# Side-chain preferences of a minibinder against Cas2

The target was the CRISPR-associated endoribonuclease Cas2 from Chloroflexota, or possibly one domain of it. Cas2 proteins work with Cas1 to add new spacers to CRISPR arrays.

Target sequence: MRTLVIYDISHDGTRAKIADACLDYGLERLQQSAFIGELSPSQQRELFLKMRQRLGRHGANIQLFALDERAWASRRVIIRAEPMPVEDESQRVQKEASDGGEDSASY

The starting design was a helical minibinder of 91 residues.

Starting sequence: NKKLLKKLVRVAKDVVKALAKKIEKKKSISSKDRRKFFREARKKLRKRAKKLAKKNKKYRRVYRKYKDPLQRIIQKGLKKLFREHKKRKNQ

The predicted pose of the binder on its target:
Amino acid sequence: MRTLVIYDISHDGTRAKIADACLDYGLERLQQSAFIGELSPSQQRELFLKMRQRLGRHGANIQLFALDERAWASRRVIIRAEPMPVEDESQRVQKEASDGGEDSASY
Amino acid sequence: NKKLLKKLVRVAKDVVKALAKKIEKKKSISSKDRRKFFREARKKLRKRAKKLAKKNKKYRRVYRKYKDPLQRIIQKGLKKLFREHKKRKNQ
């Protein structure tokens, strides 16, 4: 069954552990803090329990949805890449700031 | 850096190919086995990307930027291998 996991987790280490659990179960990252894939009902329960265990005492909002295939297939999507900087492609300030936070968060 | 990204894509495909050999050797693939293979593949990709970054620091930035597409290559590749393994078992 189509499975959507979304979350908002402040603690970087815990957020990385939750992402790893989703990936271990064969889900694919849909966007930041969102995963999609196909899981059986027992796998959905197992994954949710695993995420709860890895969350420990940290604050979070974690939601897991079992979606009908028609609901998933009929979703509307807008994907637009950010324009490249016009003048200076070597400017890495935003990536360095993101790398600091994202590195901690992702792993 | 298109050349660096092409190298990382090759690495991701090589990781899948290496695990294909291990998957072929198993008589059956349990749910637990699938989780272990997904985890092993991600670790191998990260390890190989770290080695490249030691030789050329630009790989670290490119890997971070494209980590999600690279992981998707791995996830899809392994899922295909699991489906093919199941078909052979059910002959």
């Amino acid at each position: 069954m189509r499975t959507l996991v979304i979350y908002d987790i402040s603690h970087d280490g815990t957020r990385a552990k939750i992402a790893d659990a989703c990936l271990d179960y064969g889900l694919e990252r849909l966007q930041q803090s969102a995963f999609i894939g196909e899981l059986s009902p027992s796998q959905q329960r197992e994954l949710f329990l695993k995420m709860r265990q890895r969350l420990g005492r940290h604050g979070a909002n974690i939601q897991l949805f079992a979606l009908d295939e028609r609901a998933w297939a009929s979703r509307r999507v807008i994907i637009r890449a950010e324009p490249m900087p016009v003048e200076d492609e070597s400017q890495r300030v935003q990536k360095e700031a993101s790398d600091g936070g994202e590195d901690s968060a992702s792993y | 850096n298109k050349k660096l990204l092409k190298k990382l894509v090759r690495v991701a495909k090589d990781v899948v190919k290496a695990l294909a050999k291990k998957i072929e050797k198993k008589k059956s693939i349990s749910s637990k086995d699938r989780r272990k293979f997904f985890r092993e593949a991600r670790k191998k990709l990260r390890k190989r990307a770290k080695k490249l970054a030691k030789k050329n620091k630009k790989y670290r930035r490119v890997y971070r930027k494209y980590k999600d597409p690279l992981q998707r290559i791995i996830q899809k590749g392994l899922k295909k291998l699991f489906r093919e393994h199941k078909k052979r078992k059910n002959q």

The site on the target included a helical stretch bearing D20, L23, D24 and Y25, a loop through G26 and L27, and a strand carrying E28 and R29. The binder faced it with helices 2 and 3. Every structure here was modelled, and every statement about binding is a prediction drawn from scoring the modelled interface, not a measurement.

Each mutant was built from the current lead, at first the starting design, and compared with it. Its changes were carried forward only if it ranked higher.

## Helix 2 and the acidic patch

The first mutant combined R35K and R39K in helix 2, and computed binding fell sharply. Binder R35 had rested against target D24 and Y25 and formed a salt bridge with E46, while binder R39 had paired with target D24. The mutant could not be placed reliably on the target. Lysine keeps the charge, so arginine's reach or flat guanidinium group probably mattered at one or both positions.

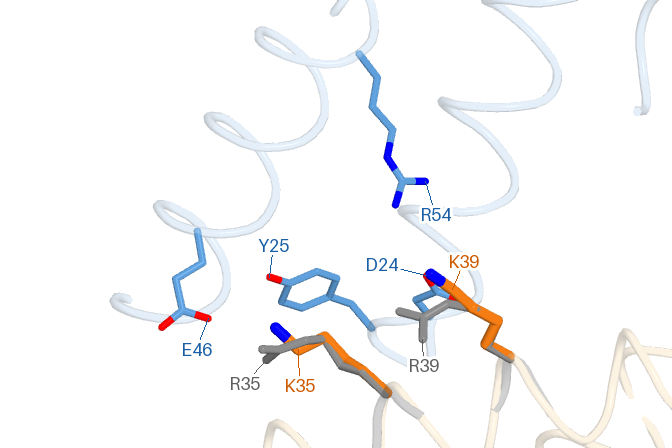
R35K and R39K overlaid on the lead's pose near target D24, Y25, E46 and R54, with old side chains gray, new ones orange and target residues blue. In every panel, a dashed line is a polar contact in that particular model; the discussion ignores those that don't recur across predictions.

R42Y in helix 2, together with Q71K in helix 3, also ranked far lower. Binder R42 had bridged the carboxylates of target D20 and D24, hydrogen-bonded to the D20 backbone and leaned on L23, which binder Q71 only grazed. No dependable pose emerged. Removing a positive charge from between the aspartates seemed the likelier cause, although the changes were not separated.

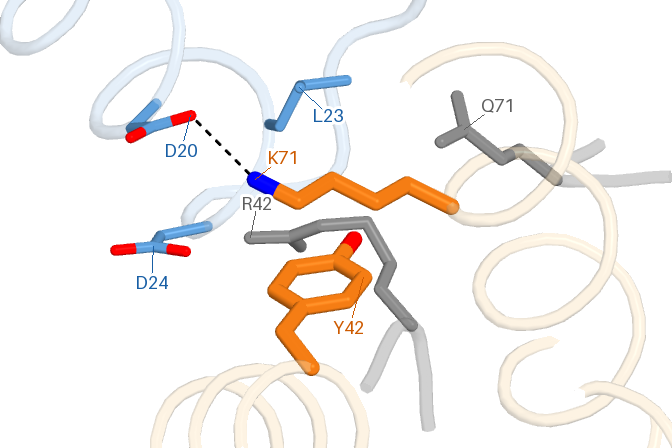
The R42Y and Q71K mutant beside target D20, L23 and D24.

R35L alone had a strongly negative predicted effect, and the model no longer settled on a binding position. Leucine could not pair with target E46, and its short, branched side chain may also have been unable to lie along target D24 and Y25 as arginine had.

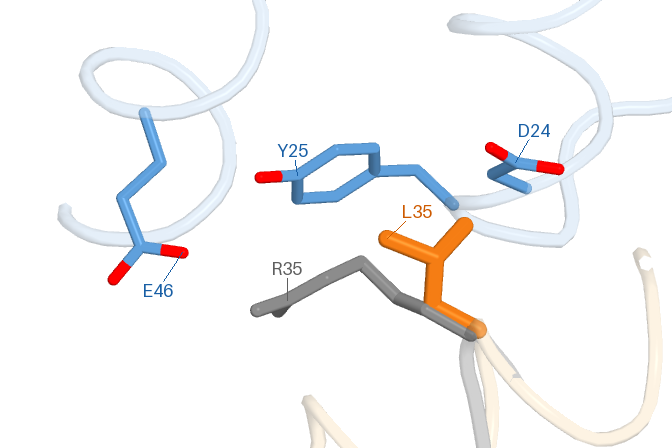
R35L superimposed on the lead's pose, with target D24, Y25 and E46.

With R35Y and the helix 3 change D68W, computed binding stayed about level. Binder Y35 lost the link to target E46 but still lay against D24 and Y25, and it hydrogen-bonded to D24. Binder W68 exchanged a salt bridge with target R29 for packing against R29 and Q32. The pose moved, and binder R39 lost its salt bridge to target D24. New packing may have offset the lost charge pairs.

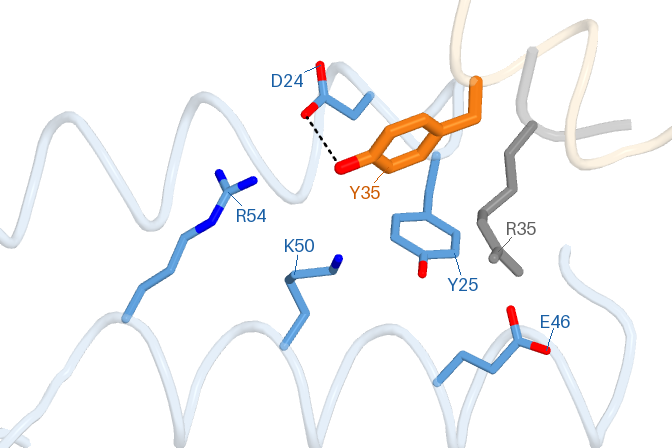
R35Y among target D24, Y25, E46, K50 and R54.

A mutant carrying F38E in helix 2 and K67R in helix 3 was far inferior by the score. Binder F38 had covered target D24 and G26, whereas binder K67 had no lasting contact. The new complex could not be modelled with confidence, plausibly because a carboxylate had replaced a nonpolar ring right beside an aspartate.

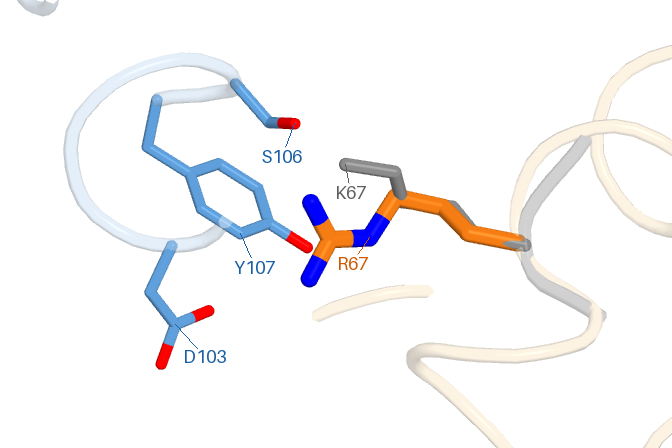
K67R overlaid on the lead's pose near target D103, S106 and Y107.

## The strand and its neighbouring helix

K76V in helix 3 raised computed binding, and this mutant became the current lead. Binder K76 had packed against target E28, which the smaller valine only brushed. The binder shifted, and its R72 gave up a hydrogen bond to the backbone of target R29, forming a salt bridge with E28 in the new pose. The contacts offered no clear explanation for the gain.

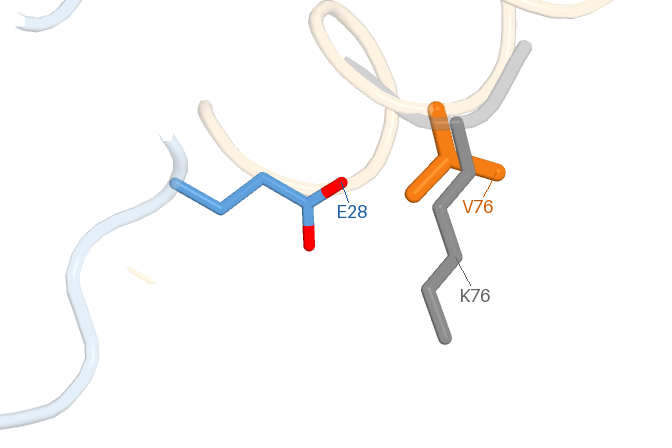
K76V next to target E28.

The predicted effect of R35E with R42Q was large and negative. Binder R35 had been paired with target E46, and binder R42 with target D20 and D24; without them the pose was uncertain. Reversing one charge and removing the other probably left helix 2 poorly matched to this acidic surface.

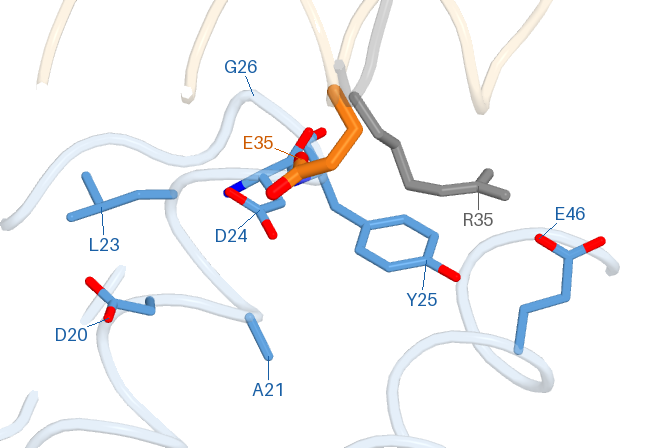
R35E superimposed on the lead's pose, with target D20, D24, Y25 and E46 among the surrounding residues.

F38M with V76I ranked much lower. Binder M38 kept the contact with target D24 but not that with G26, and binder I76 no longer held even a light contact with target E28. In the altered pose, binder R72 packed against target E28, but binder Q75 lost its packing on target L23 and binder K79 its salt bridge to target E28. A flexible methionine may have supported the arrangement less well than a rigid ring, though V76I could have contributed.

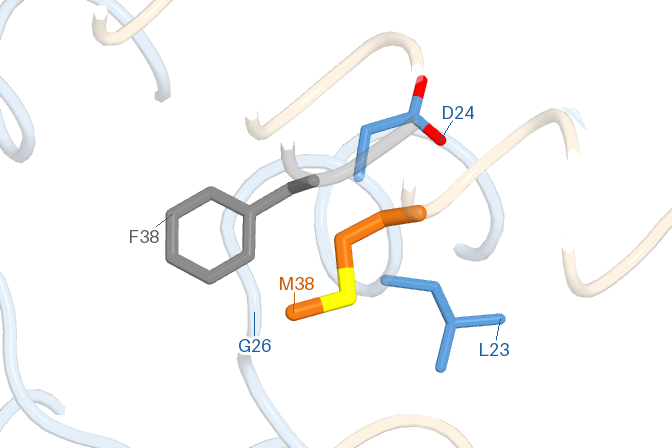
F38M beside target L23, D24 and G26.

## Helix 1 and the contacts along helix 3

K2H, near the start of helix 1, left computed binding essentially unchanged. Neither lysine nor histidine engaged the target steadily, consistent with a position outside the interface.

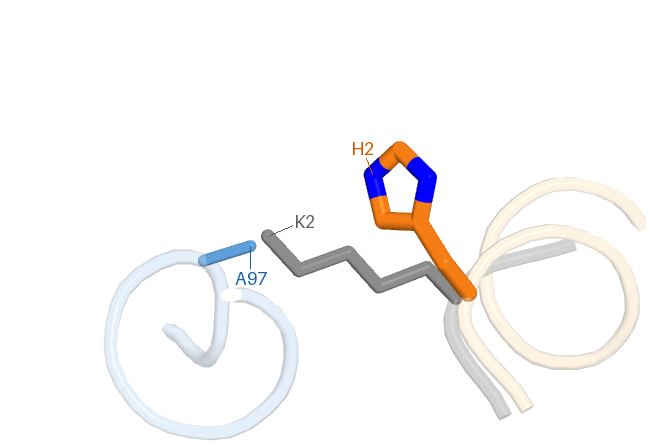
K2H with target A97, the lead overlaid on the mutant's pose.

Computed binding dropped steeply when R42K was combined with K79I in helix 3. Binder R42 had spanned target D20 and D24, and binder K79 had hydrogen-bonded to the backbone of target G26 and formed a salt bridge with E28. No credible pose remained. Isoleucine could supply neither polar interaction, but this mutant could not show which change did the damage.

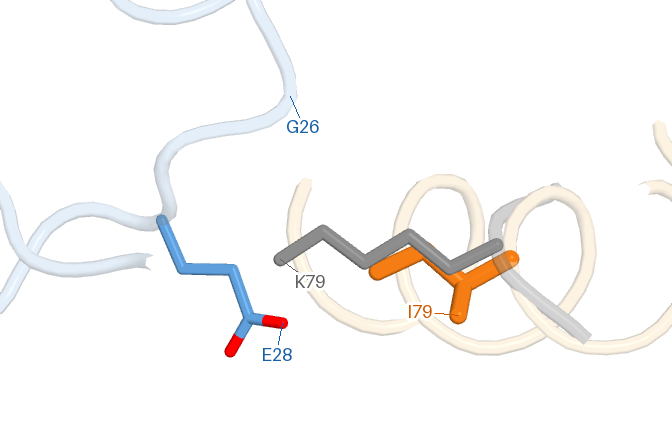
K79I superimposed on the lead's pose near target G26 and E28.

K2R with R72N was superior by the score, and both changes passed into the current lead. Binder position 2 still made no stable contact. In helix 3, binder N72 replaced arginine's salt bridge to target E28 with packing against that residue and a hydrogen bond to the backbone of target R29. A short amide suits an exposed strand backbone, so R72N was the likelier contributor, although it was not tested alone.

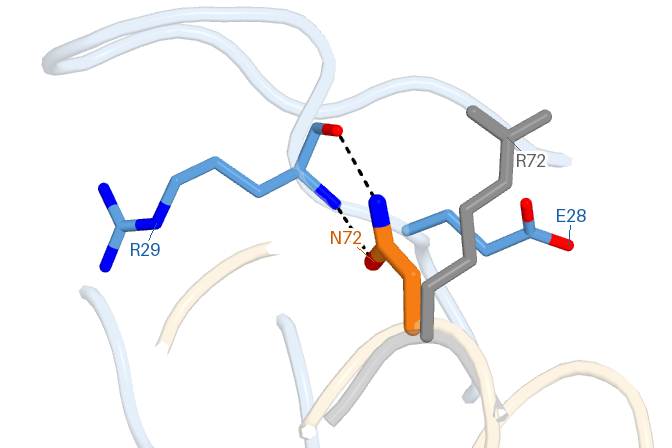
R72N against target E28 and R29.

## Flanking contacts on helices 2 and 3

R35M ranked about even with the current lead. Methionine gave up the salt bridge to target E46 but preserved the packing on D24 and Y25, and after a shift in pose binder N72 also packed against target R29. Set beside the leucine and tyrosine results, this suggested that reach and shape at binder position 35 mattered more than charge.

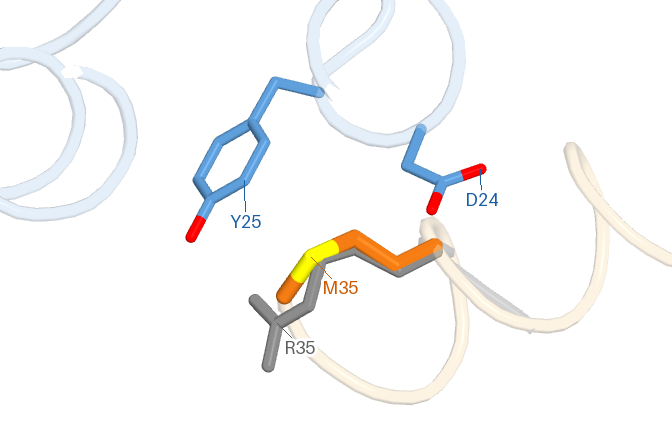
R35M beside target D24 and Y25, the lead overlaid on the mutant's pose.

R39M with the helix 3 change Q75N had a strongly negative predicted effect. Binder R39 had formed a salt bridge with target D24. Binder Q75 had hydrogen-bonded to the backbones of target L23 and L27 while nestling against L23 and E28. The mutant found no reliable placement. Methionine lacks the charge, and asparagine, one carbon shorter than glutamine, may have fallen short of the backbone; either could have been responsible.

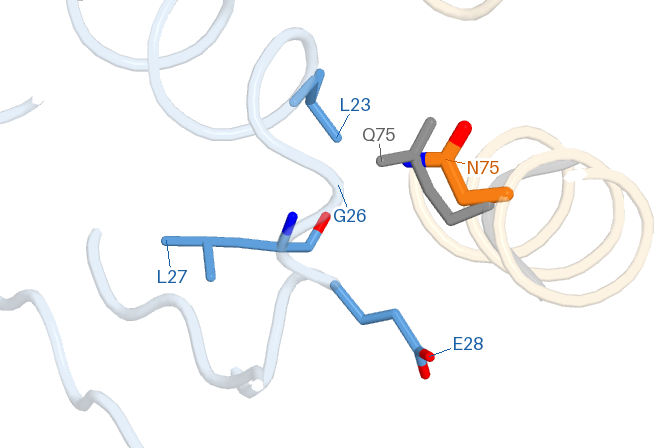
Q75N superimposed on the lead's pose, with target L23, G26, L27 and E28.

For V76R with K79Y, the predicted effect was neutral. Binder R76 turned a glancing contact with target E28 into packing and a salt bridge. Binder Y79 left target G26 and E28 to pack against and hydrogen-bond with target E38. As the pose adjusted, binder R42 gained packing on target D20, and binder Q71 on target L23. Position 76 appeared to have taken over the charge pairing from position 79.

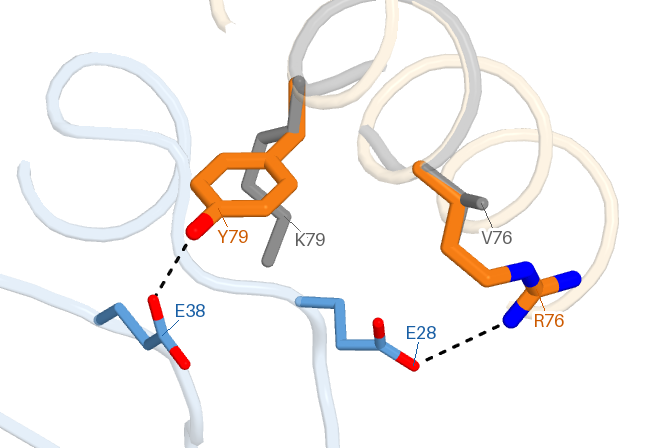
V76R and K79Y with target E28 and E38, the lead overlaid on the mutant's pose.

R42K by itself was far inferior by the score and yielded no trustworthy pose. Arginine had engaged both target D20 and D24 while resting on L23, and lysine's single ammonium group probably could not reproduce that arrangement. This change was therefore sufficient to account for the earlier drop with R42K and K79I, leaving the effect of K79I unknown.

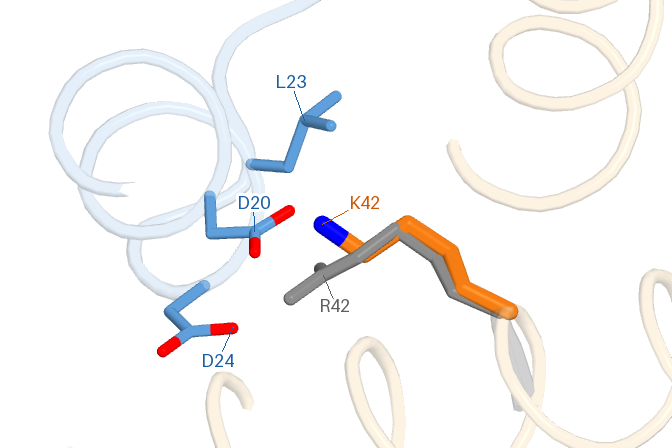
R42K superimposed on the lead's pose near target D20, L23 and D24.

Pairing R35M with K57G in helix 3 made no appreciable difference to computed binding. Binder M35 again lay against target D24 and Y25 without the E46 salt bridge, and the shifted pose again brought binder N72 against target R29. Binder position 57 had no persistent contact as lysine or glycine, which may explain why the change was tolerated.

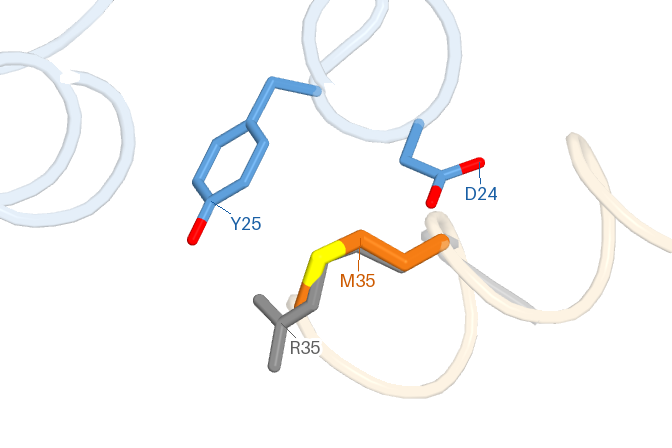
R35M with target D24 and Y25, the lead overlaid on the double mutant's pose.

## The periphery of the interface

Computed binding went up with S31F in helix 2 and I73Q in helix 3, making this mutant the current lead. Binder S31 had scarcely reached target Q43, but phenylalanine packed against target Y25, L39 and Q43. Binder position 73 had no regular contact before or after. The pose shifted, and binder R35 gained a hydrogen bond to target Y25, although binder R35 and R39 now lay near the like charges of target K50 and R54, respectively. Covering a partly nonpolar patch with an aromatic ring was the most plausible source of the gain, but S31F was not isolated.

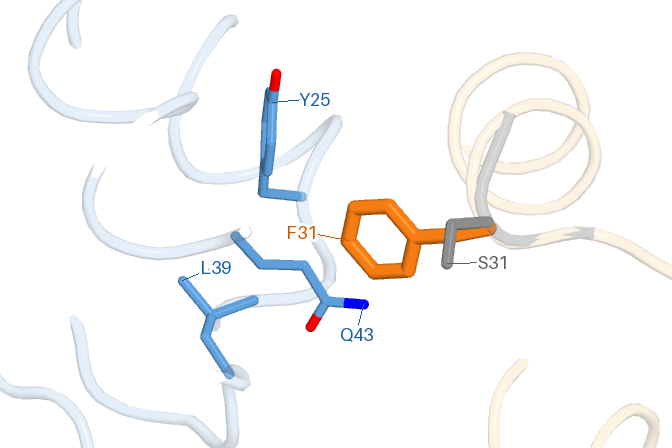
S31F against target Y25, L39 and Q43, the lead overlaid on the mutant's pose.

R2N in helix 1 ranked neither higher nor lower. Arginine had made no steady contact, and asparagine only skimmed target S90 in a shifted pose, apparently too little to matter.

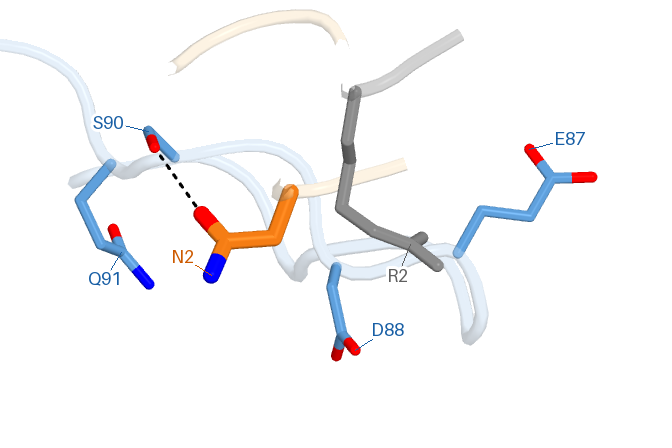
R2N near target E87, D88, S90 and Q91.

## What the predictions favor at this site

The best design overall carried K2R, S31F, R72N, I73Q and K76V. It ranked far higher than the starting design in predicted binding, and its interface was modelled with confidence.

Final sequence: NRKLLKKLVRVAKDVVKALAKKIEKKKSISFKDRRKFFREARKKLRKRAKKLAKKNKKYRRVYRKYKDPLQNQIQVGLKKLFREHKKRKNQ

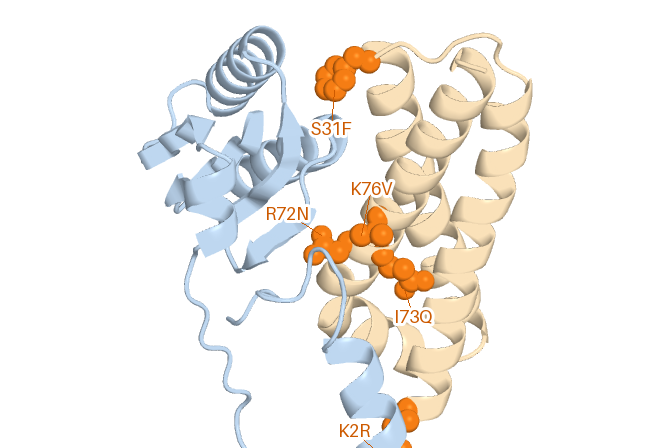
The whole final complex, with the target pale blue, the binder pale orange and side chains that differ from the start as orange spheres.

On helix 2, the predictions favor arginine at binder position 42, between target D20 and D24, where even lysine was strongly disfavored. Binder position 35 appears to need a side chain long enough to lie along target D24 and Y25, such as arginine, methionine or possibly tyrosine. With less certainty, because the changes came in pairs, they favor R39 against target D24, F38 over target D24 and G26, and F31 on target Y25, L39 and Q43.

On helix 3, the favored arrangement has amides that reach the target backbone: binder Q75 to L23 and L27, and binder N72 to R29. Binder D68 pairs with target R29 and binder K79 with target E28, though both were replaceable alongside a second change. Valine at binder position 76 was preferred to the original lysine, and the helix 1 position tested made little evident difference.

The predictions argue against leucine at binder position 35 and, more tentatively, against acidic residues facing target D24 or E46, replacing F38 or R39, and shortening Q75. Charge alone was a poor guide: this target appears to want side chains with the right length and shape to meet its carboxylates, exposed backbone and nonpolar patch.